The surface this nanobody covers is a patch of strands and loops on a DUF427 domain-containing protein from Flavobacteriaceae. It mixes aromatic and aliphatic side chains, which favor being buried, with polar groups that need hydrogen-bonding partners.

The target sequence is: MKYRASWNGEILAESSEIKEIEGNKYFPQNSLNKQFFKETETHTTCSWKGKASYFNIDVAGKTNKMAAWYYPNPTPLAKEIKDYVAFWKGVEITEEG

The starting nanobody is: QVQLQESGGGLVAAGGSLRLSCAASGNSISKYNVGWYRQAPGKERELVASILTDGKAFYADSVKGRFTISRDNAKNTVYLAMASLKPEDTAVYYCAAEKSLPPPAYRPGEEQYVYWGQGTQVTVSS

The predicted pose of the binder on its target:
């Protein structure tokens, strides 16, 4: 029931408080190893979730651009995932324990 | 592209029921998350219900327990069943379709569009 997000040999997030929406595992902000996360100016919009913001993931001098996203101001329908962070672009999600 | 046409609106007494239909053509509705929106005169359009491609449904608090969204991919149609209608539900109702792609779903050569129906009027008399 605990999940871990990993990339380039480092743990990006680990939590048992996951939300799963559309096949993506969303991690709470307080579970992030924030040193690896860099804000971007990139946004996309989903009609039912709202406007997504993105992080670049920087690990050991390598950058995975836009590899994480979250909804700081979701629509009311998606309020349960407000500020939760999901991953793509080769970030490995594993079940621990 | 997908084209959407709503039907099933009309005049109904408070406490009554209606079922709206959102019929799709030009592409399969199964590829899309579908939302029902409403807009009353002088108000902003609001999302009241959404159904995902996997069938999960989400509702605004103002309609939860009274409205039910469902999909029938074989008929290429999404429905909004409305019960216990109130005068404040009076609005033009629109369905809208958006591809079920997680962010970032937008890649070079991919289009992220919301496709809208024309709207159907629902009027709830007191």
């Amino acid at each position: 029931m605990k999940y871990r997000a990993s990339w380039n040999g480092e743990i990006l997030a680990e939590s048992s408080e996951i939300k799963e929406i559309e096949g993506n595992k969303y991690f709470p902000q307080n579970s992030l190893n924030k040193q690896f996360f860099k804000e971007t100016e990139t946004h996309t919009t989903c009609s039912w979730k709202g406007k997504a913001s993105y992080f670049n993931i920087d690990v050991a001098g390598k950058t995975n651009k836009m590899a994480a996203w979250y909804y700081p101001n979701p629509t009311p329908l998606a309020k349960e995932i407000k500020d939760y962070v999901a991953f793509w672009k080769g970030v490995e999600i594993t079940e621990e324990g | 592209q997908v084209q959407l046409q709503e039907s099933g609106g009309g005049l109904v007494a408070a406490g009554g029921s209606l079922r709206l239909s959102c019929a799709a053509s030009g592409n399969s509705i199964s590829k899309y998350n579908v939302g029902w929106y409403r807009q009353a005169p002088g108000k902003e359009r609001e999302l009241v219900a959404s159904i995902l491609t996997d069938g999960k449904a989400f509702y605004a608090d103002s309609v939860k327990g009274r409205f039910t969204i469902s999909r029938d991919n074989a008929k290429n149609t999404v429905y909004l069943a409305m019960a216990s209608l109130k005068p404040e539900d009076t609005a033009v109702y629109y369905c809208a379709a958006e591809k079920s792609l997680p962010p970032p779903a937008y890649r070079p050569g991919e289009e992220q569009y919301v496709y809208w129906g024309q709207g159907t009027q629902v009027t709830v008399s007191s």

Residues are numbered sequentially along each chain, not by an antibody scheme. All structures and binding outcomes here are computational estimates, and none has been measured.

At the start, the target's Trp48 lies against the binder's Asn33 (CDR1), Leu47 (framework), and Ser50, Leu52 and Phe58 (CDR2). The binder's Asn33 also hydrogen-bonds to the target's Glu22, and framework Asp61 forms a salt bridge with the target's Lys79. In CDR3, Glu98 hydrogen-bonds to the target's Ser47, while Pro103 and Pro104 rest on the target's Trp69. This nanobody is the first lead, and each design is made from and compared with the current lead.

When L52T and F58Y in CDR2 and A105M in CDR3 are applied, predicted contact with the target strengthens greatly. Thr52 keeps leucine's contact with the target's Trp48 and adds one with Glu22, plausibly because a small, partly polar residue suits the border between a ring and a carboxylate. Tyr58 stays against the target's Trp48 and Leu77, though in this model it lacks phenylalanine's contact with Ile21. Position 105 has no lasting partner before or after. No single mutation can take the credit, and all three carry forward as the current lead.

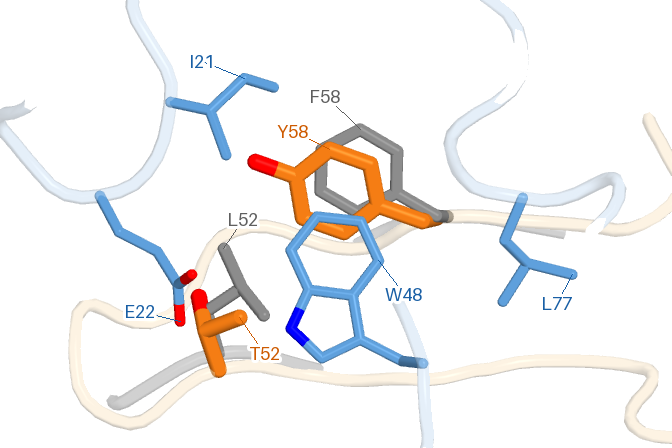
F58Y and L52T near the target's Ile21, Glu22, Trp48 and Leu77, with old side chains gray, new ones orange and target residues blue. These views use one predicted model apiece and draw its polar contacts as dashes; the text goes by what most predictions agree on, which may be fewer bonds.

V114L yields a binder expected to grip the target about as firmly as the current lead. In CDR3, valine only grazes the target's Ser47, and the longer leucine settles against it. Covering a small polar residue probably offers little hydrophobic reward, and Val114 stays.

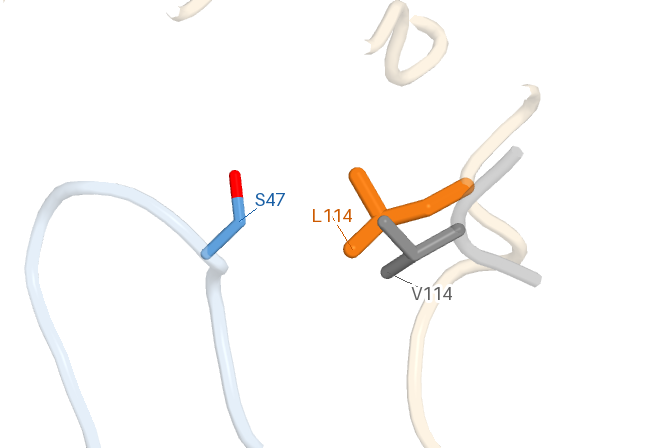
V114L beside the target's Ser47.

P103G makes predicted binding stronger. This CDR3 proline rests on the target's Trp69, whereas glycine merely brushes Asn24, Trp69 and Trp88. The gains come nearby, where the binder's Met105 now meets the target's Cys46 and the binder's Tyr106 meets Met66. Replacing a rigid ring with a flexible residue may let the loop seat these larger side chains. The design becomes the current lead.

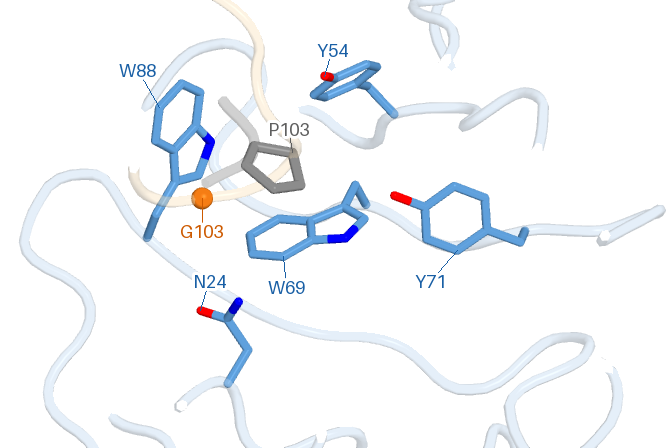
P103G among the target's Asn24, Tyr54, Trp69, Tyr71 and Trp88.

With S50D, Y58W and E98D, contact with the target should weaken sharply. No reliable bound arrangement emerges, so we can reason only from the lead, where Ser50 and Tyr58 flank the target's Trp48 and Glu98 bonds to its Ser47. A charge beside the tryptophan, a bulkier ring or a shorter acid could each be responsible. The lead stands.

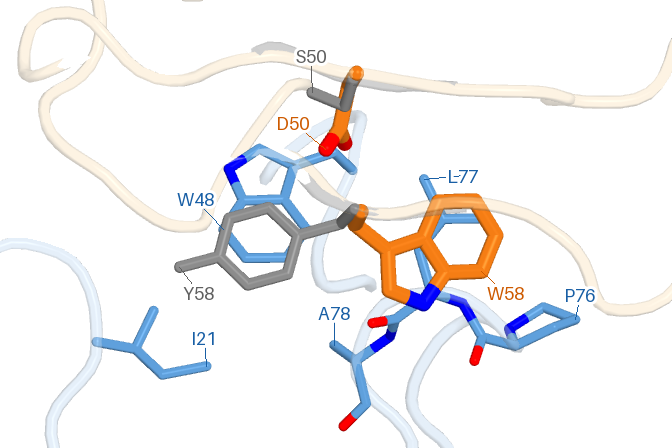
Y58W and S50D, overlaid on the earlier pose, near the target's Ile21, Trp48 and Leu77.

D54N, G103W and Y106F yield a binder predicted to hold the target far less firmly, and its placement is uncertain. In the lead, CDR2's Asp54 skims the target's Glu22, and Tyr106 lies against the target's Thr44, Tyr54, Met66 and Trp88. Tryptophan at 103 may crowd the loop, but the loss of Tyr106's hydroxyl and Asp54's charge cannot be ruled out. None is kept.

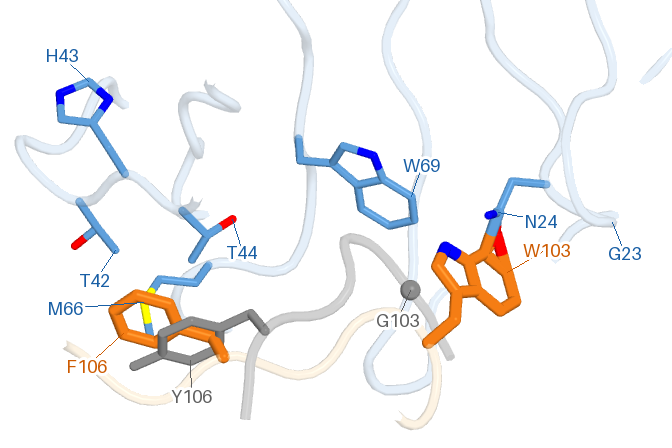
Y106F and G103W near the target's Asn24, Thr44, Met66 and Trp69.

S50Y leaves predicted binding about the same. Like serine, tyrosine touches the target's Trp48, but the binder shifts. Its Lys56, Gly103 and Tyr106 gain hydrogen bonds involving backbone atoms, to the target's Glu20, Asn24 and Thr44 respectively. Meanwhile its Asn33 and Thr52 leave Trp48, and Glu98 loses its bond to the backbone of the target's Ser47. Gains and losses appear to cancel, and Ser50 stays.

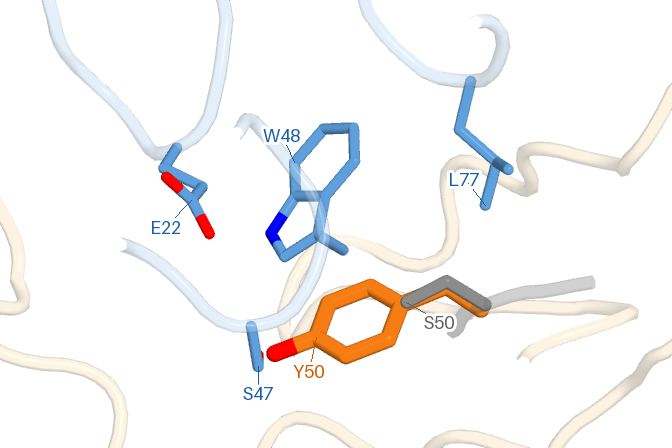
S50Y with the target's Glu22, Ser47, Trp48 and Leu77.

Once T52L, Y58F and G103P restore the starting residues, the hold on the target should weaken greatly. Leu52 and Phe58 touch the same partners as the lead's Thr52 and Tyr58, which by now include the target's Ile21 again. Pro103 returns to the target's Trp69 and makes backbone hydrogen bonds to Thr44 and Tyr54. However, the binder's Asn33 and Ser50 lose Trp48, and Met105 loses the target's Cys46. The damage seems to lie in how neighboring residues sit, and Met105 evidently cannot sustain the improvement alone. The lead is unchanged.

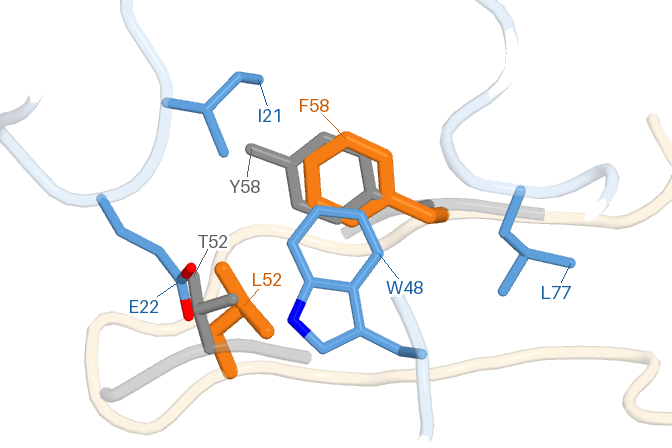
Y58F and T52L near the target's Ile21, Glu22, Trp48 and Leu77.

Q112E gives a binder expected to grip less firmly than the current lead. Neither residue at this CDR3 position touches the target consistently, so the new charge presumably acts through the loop. The binder's Met105 moves from the target's Cys46 to Trp88, and Tyr106 loses the target's Met66. A new backbone hydrogen bond from Pro104 to the target's Thr44 apparently fails to compensate, and Gln112 stays.

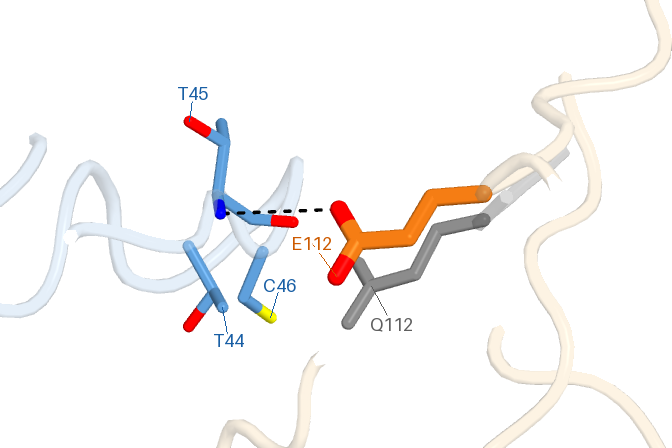
Q112E with the target's Thr44, Thr45 and Cys46.

E98P makes predicted binding much weaker, leaving no dependable model of the complex. The lead's Glu98 hydrogen-bonds to both the side chain and the backbone of the target's Ser47. Proline has no carboxylate to do this and may also distort the base of CDR3. Glu98 is retained.

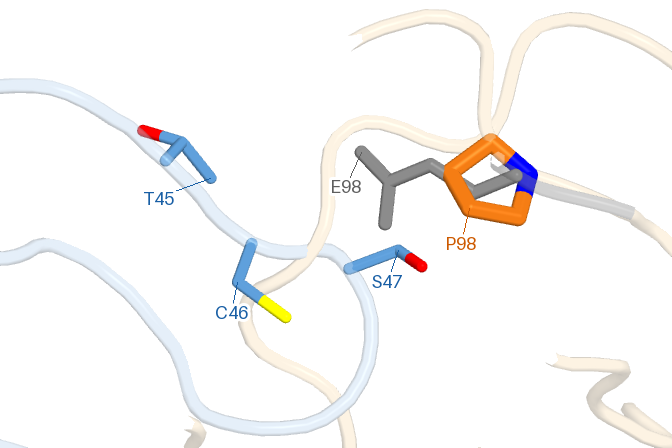
E98P, overlaid on the earlier pose, beside the target's Thr45, Cys46 and Ser47.

When Y59N is applied, contact with the target should fall off steeply. The binder can no longer be placed with confidence, although CDR2's Tyr59 only grazes the target's Leu77 in the lead. So slight a contact does not explain the loss. The ring may instead support the binder's own structure around Tyr58, and it stays.

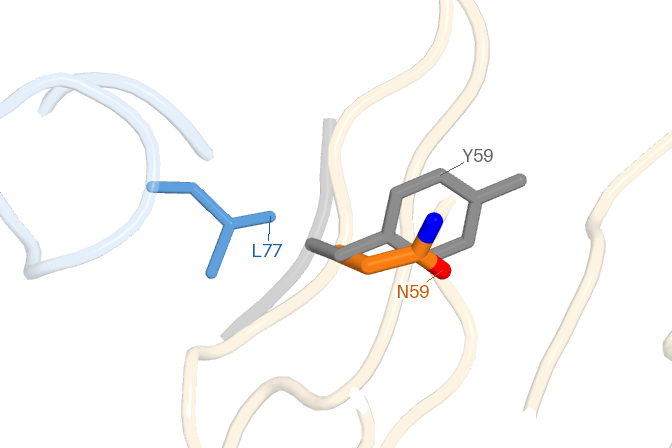
Y59N, overlaid on the earlier pose, near the target's Leu77.

K56R, Y58F and Q112E yield a binder with a far looser predicted grip and no trustworthy position on the target. In the lead, CDR2's Lys56 and CDR3's Gln112 lack regular partners, while Tyr58 covers the target's Ile21, Trp48 and Leu77. Q112E is unfavorable alone and probably contributes, but the other mutations cannot be separated. All are dropped.

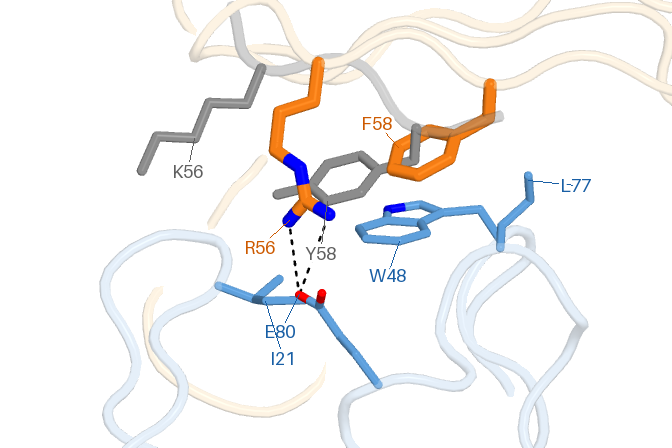
Y58F and K56R near the target's Ile21, Trp48, Leu77 and Glu80.

Y59T, E98D and S100F make computed binding much weaker, and the docking is unresolved. Threonine removes the ring at 59, and phenylalanine adds bulk where CDR3's Ser100 lightly touches the target's Glu22. Aspartate keeps Glu98's charge but is a carbon shorter, so it may not reach the target's Ser47. Any of these could matter, and the lead stands.

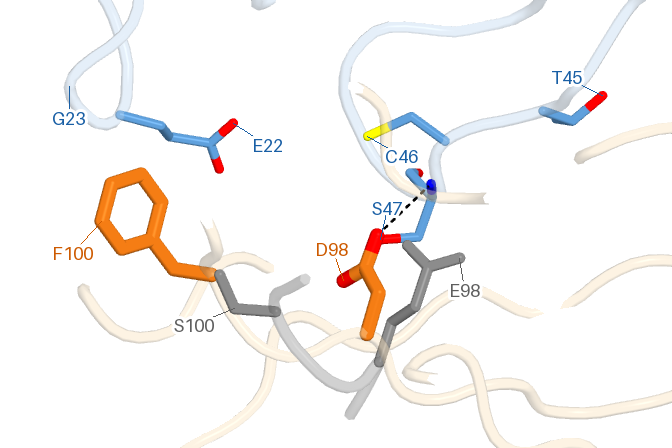
E98D and S100F near the target's Glu22, Cys46 and Ser47.

With S50L, E98Y and P104V, the interaction should weaken severely. No credible complex is available to inspect. The mutations put a greasier residue by the target's Trp48, remove the carboxylate that bonds to its Ser47, and replace a proline nestled against its Tyr54, Trp69 and Trp88. The change at 98 is a reasonable suspect, though it is not isolated here. None carries forward.

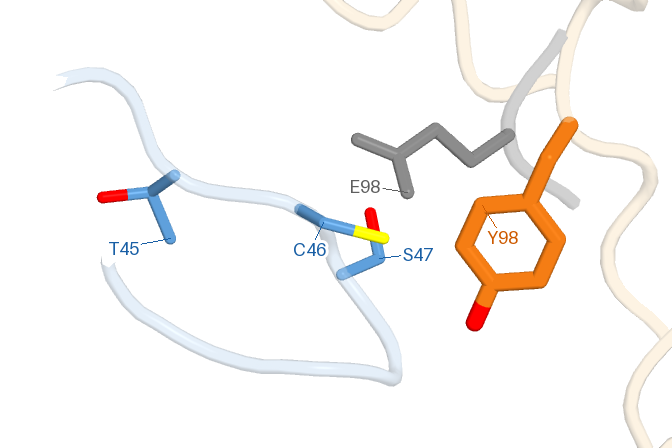
E98Y beside the target's Thr45, Cys46 and Ser47.

D54K, Y58A and V114Q produce a binder expected to hold far less firmly, with its location left in doubt. The lead's Asp54 and Val114 only brush the target's Glu22 and Ser47, respectively. Alanine at 58 removes the ring covering the target's Ile21, Trp48 and Leu77, which seems the likeliest cost, though the other changes may add to it. The lead is kept.

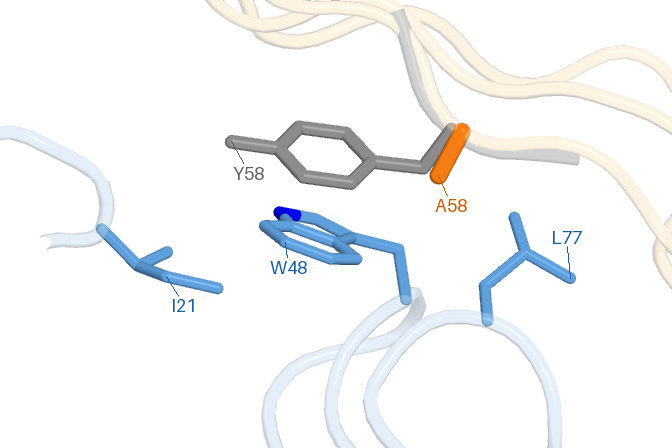
Y58A, overlaid on the earlier pose, near the target's Ile21, Trp48 and Leu77.

Y59H, P104Q and Q112N make predicted binding far weaker, with no well-defined complex. Glutamine puts a flexible polar chain where Pro104 fits against the target's Tyr54, Trp69 and Trp88. The other mutations alter positions that make little contact yet have already proved sensitive, so the blame cannot be assigned. All are set aside.

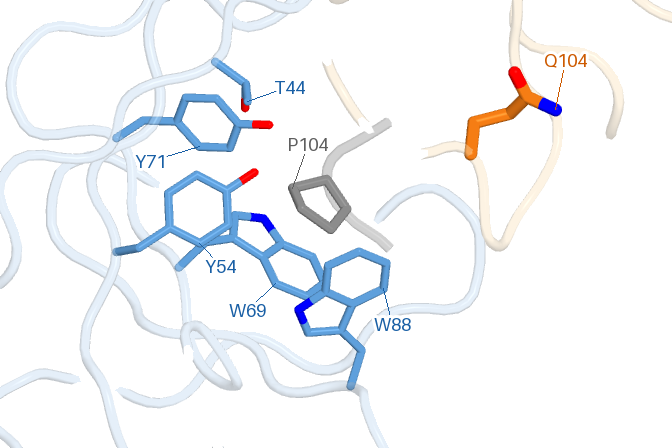
P104Q, overlaid on the earlier pose, among the target's Tyr54, Trp69, Tyr71 and Trp88.

When E98W is applied, contact with the target should weaken greatly, and the binder finds no convincing placement. Tryptophan is bulky and cannot accept hydrogen bonds from the target's Ser47 as glutamate can. Since proline also fares badly, the lost carboxylate is a plausible shared cause. Glu98 remains.

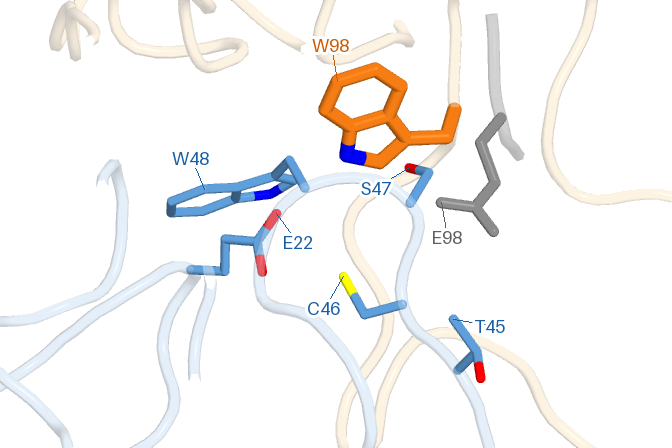
E98W near the target's Glu22, Cys46, Ser47 and Trp48.

S50M, Y59R and V114T yield a binder predicted to grip much less firmly. Met50 still touches the target's Trp48 and Arg59 still grazes Leu77, while Thr114 drifts from Ser47. The binder's Pro102 gains a backbone hydrogen bond to the target's Asn24. However, Asn33 loses the target's Trp48, Glu98 loses its bond to the Ser47 backbone, and Tyr106 loses Met66. The disturbance appears to spread across the interface, and the lead stays.

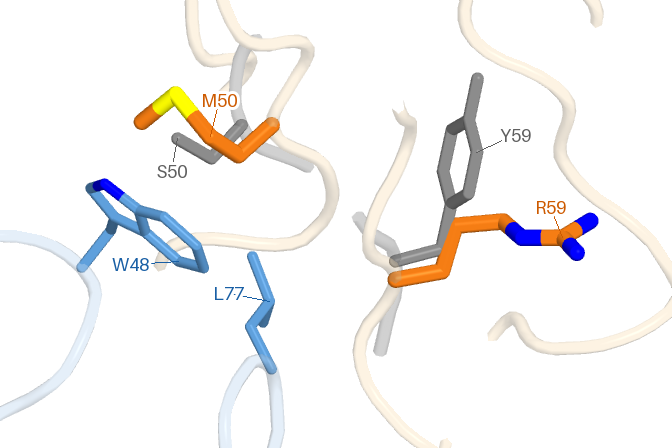
S50M and Y59R near the target's Trp48 and Leu77.

Y59Q makes predicted binding much weaker, and the bound arrangement is again unclear. As with asparagine, losing a faint touch on the target's Leu77 hardly accounts for this. A structural role for tyrosine would fit every substitution tried here, but remains an inference. Tyr59 is kept.

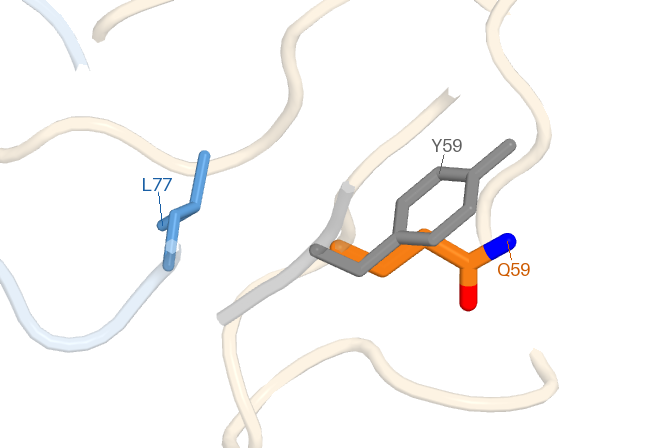
Y59Q, overlaid on the earlier pose, near the target's Leu77.

The best design overall carries L52T, F58Y, P103G and A105M. It is predicted to bind far better than the start, with a moderately confident modelled interface.

Its sequence is: QVQLQESGGGLVAAGGSLRLSCAASGNSISKYNVGWYRQAPGKERELVASITTDGKAYYADSVKGRFTISRDNAKNTVYLAMASLKPEDTAVYYCAAEKSLPGPMYRPGEEQYVYWGQGTQVTVSS

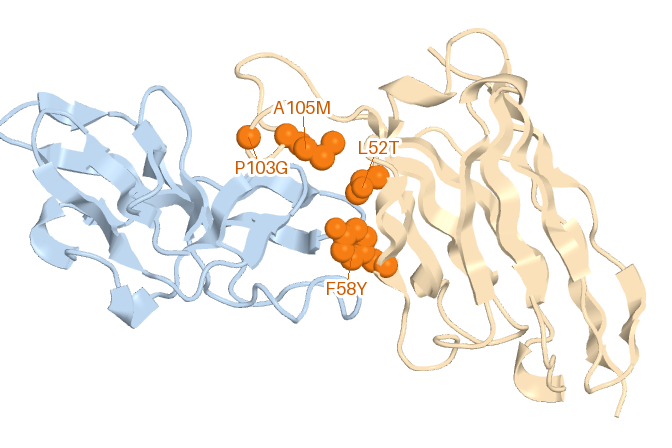
The whole final complex, with the target pale blue, the binder pale orange and side chains that differ from the start as orange spheres.

The predictions favor a binder that surrounds the target's Trp48, here with Asn33, Leu47, Ser50, Thr52 and Tyr58. A small polar residue at 52 and a tyrosine at 58, which also covers the target's Ile21 and Leu77, are part of the best combination, though neither was tested alone. Position 50 accepts serine or tyrosine. The polar anchors are Glu98, whose carboxylate reaches the target's Ser47, Asn33 at the target's Glu22, and Asp61 at its Lys79, although Asn33 and Asp61 were never varied.

In CDR3, the models prefer flexible glycine at 103, with Pro104 against the target's aromatic rings, Met105 on its Cys46, and Tyr106 across its Thr44, Tyr54, Met66 and Trp88. They argue against replacing Glu98, trading Tyr59 for a polar side chain or placing an acid at 112, and show no benefit from leucine at 114. Above all, they favor keeping the existing contacts seated together, including by preserving residues that scarcely meet the target themselves.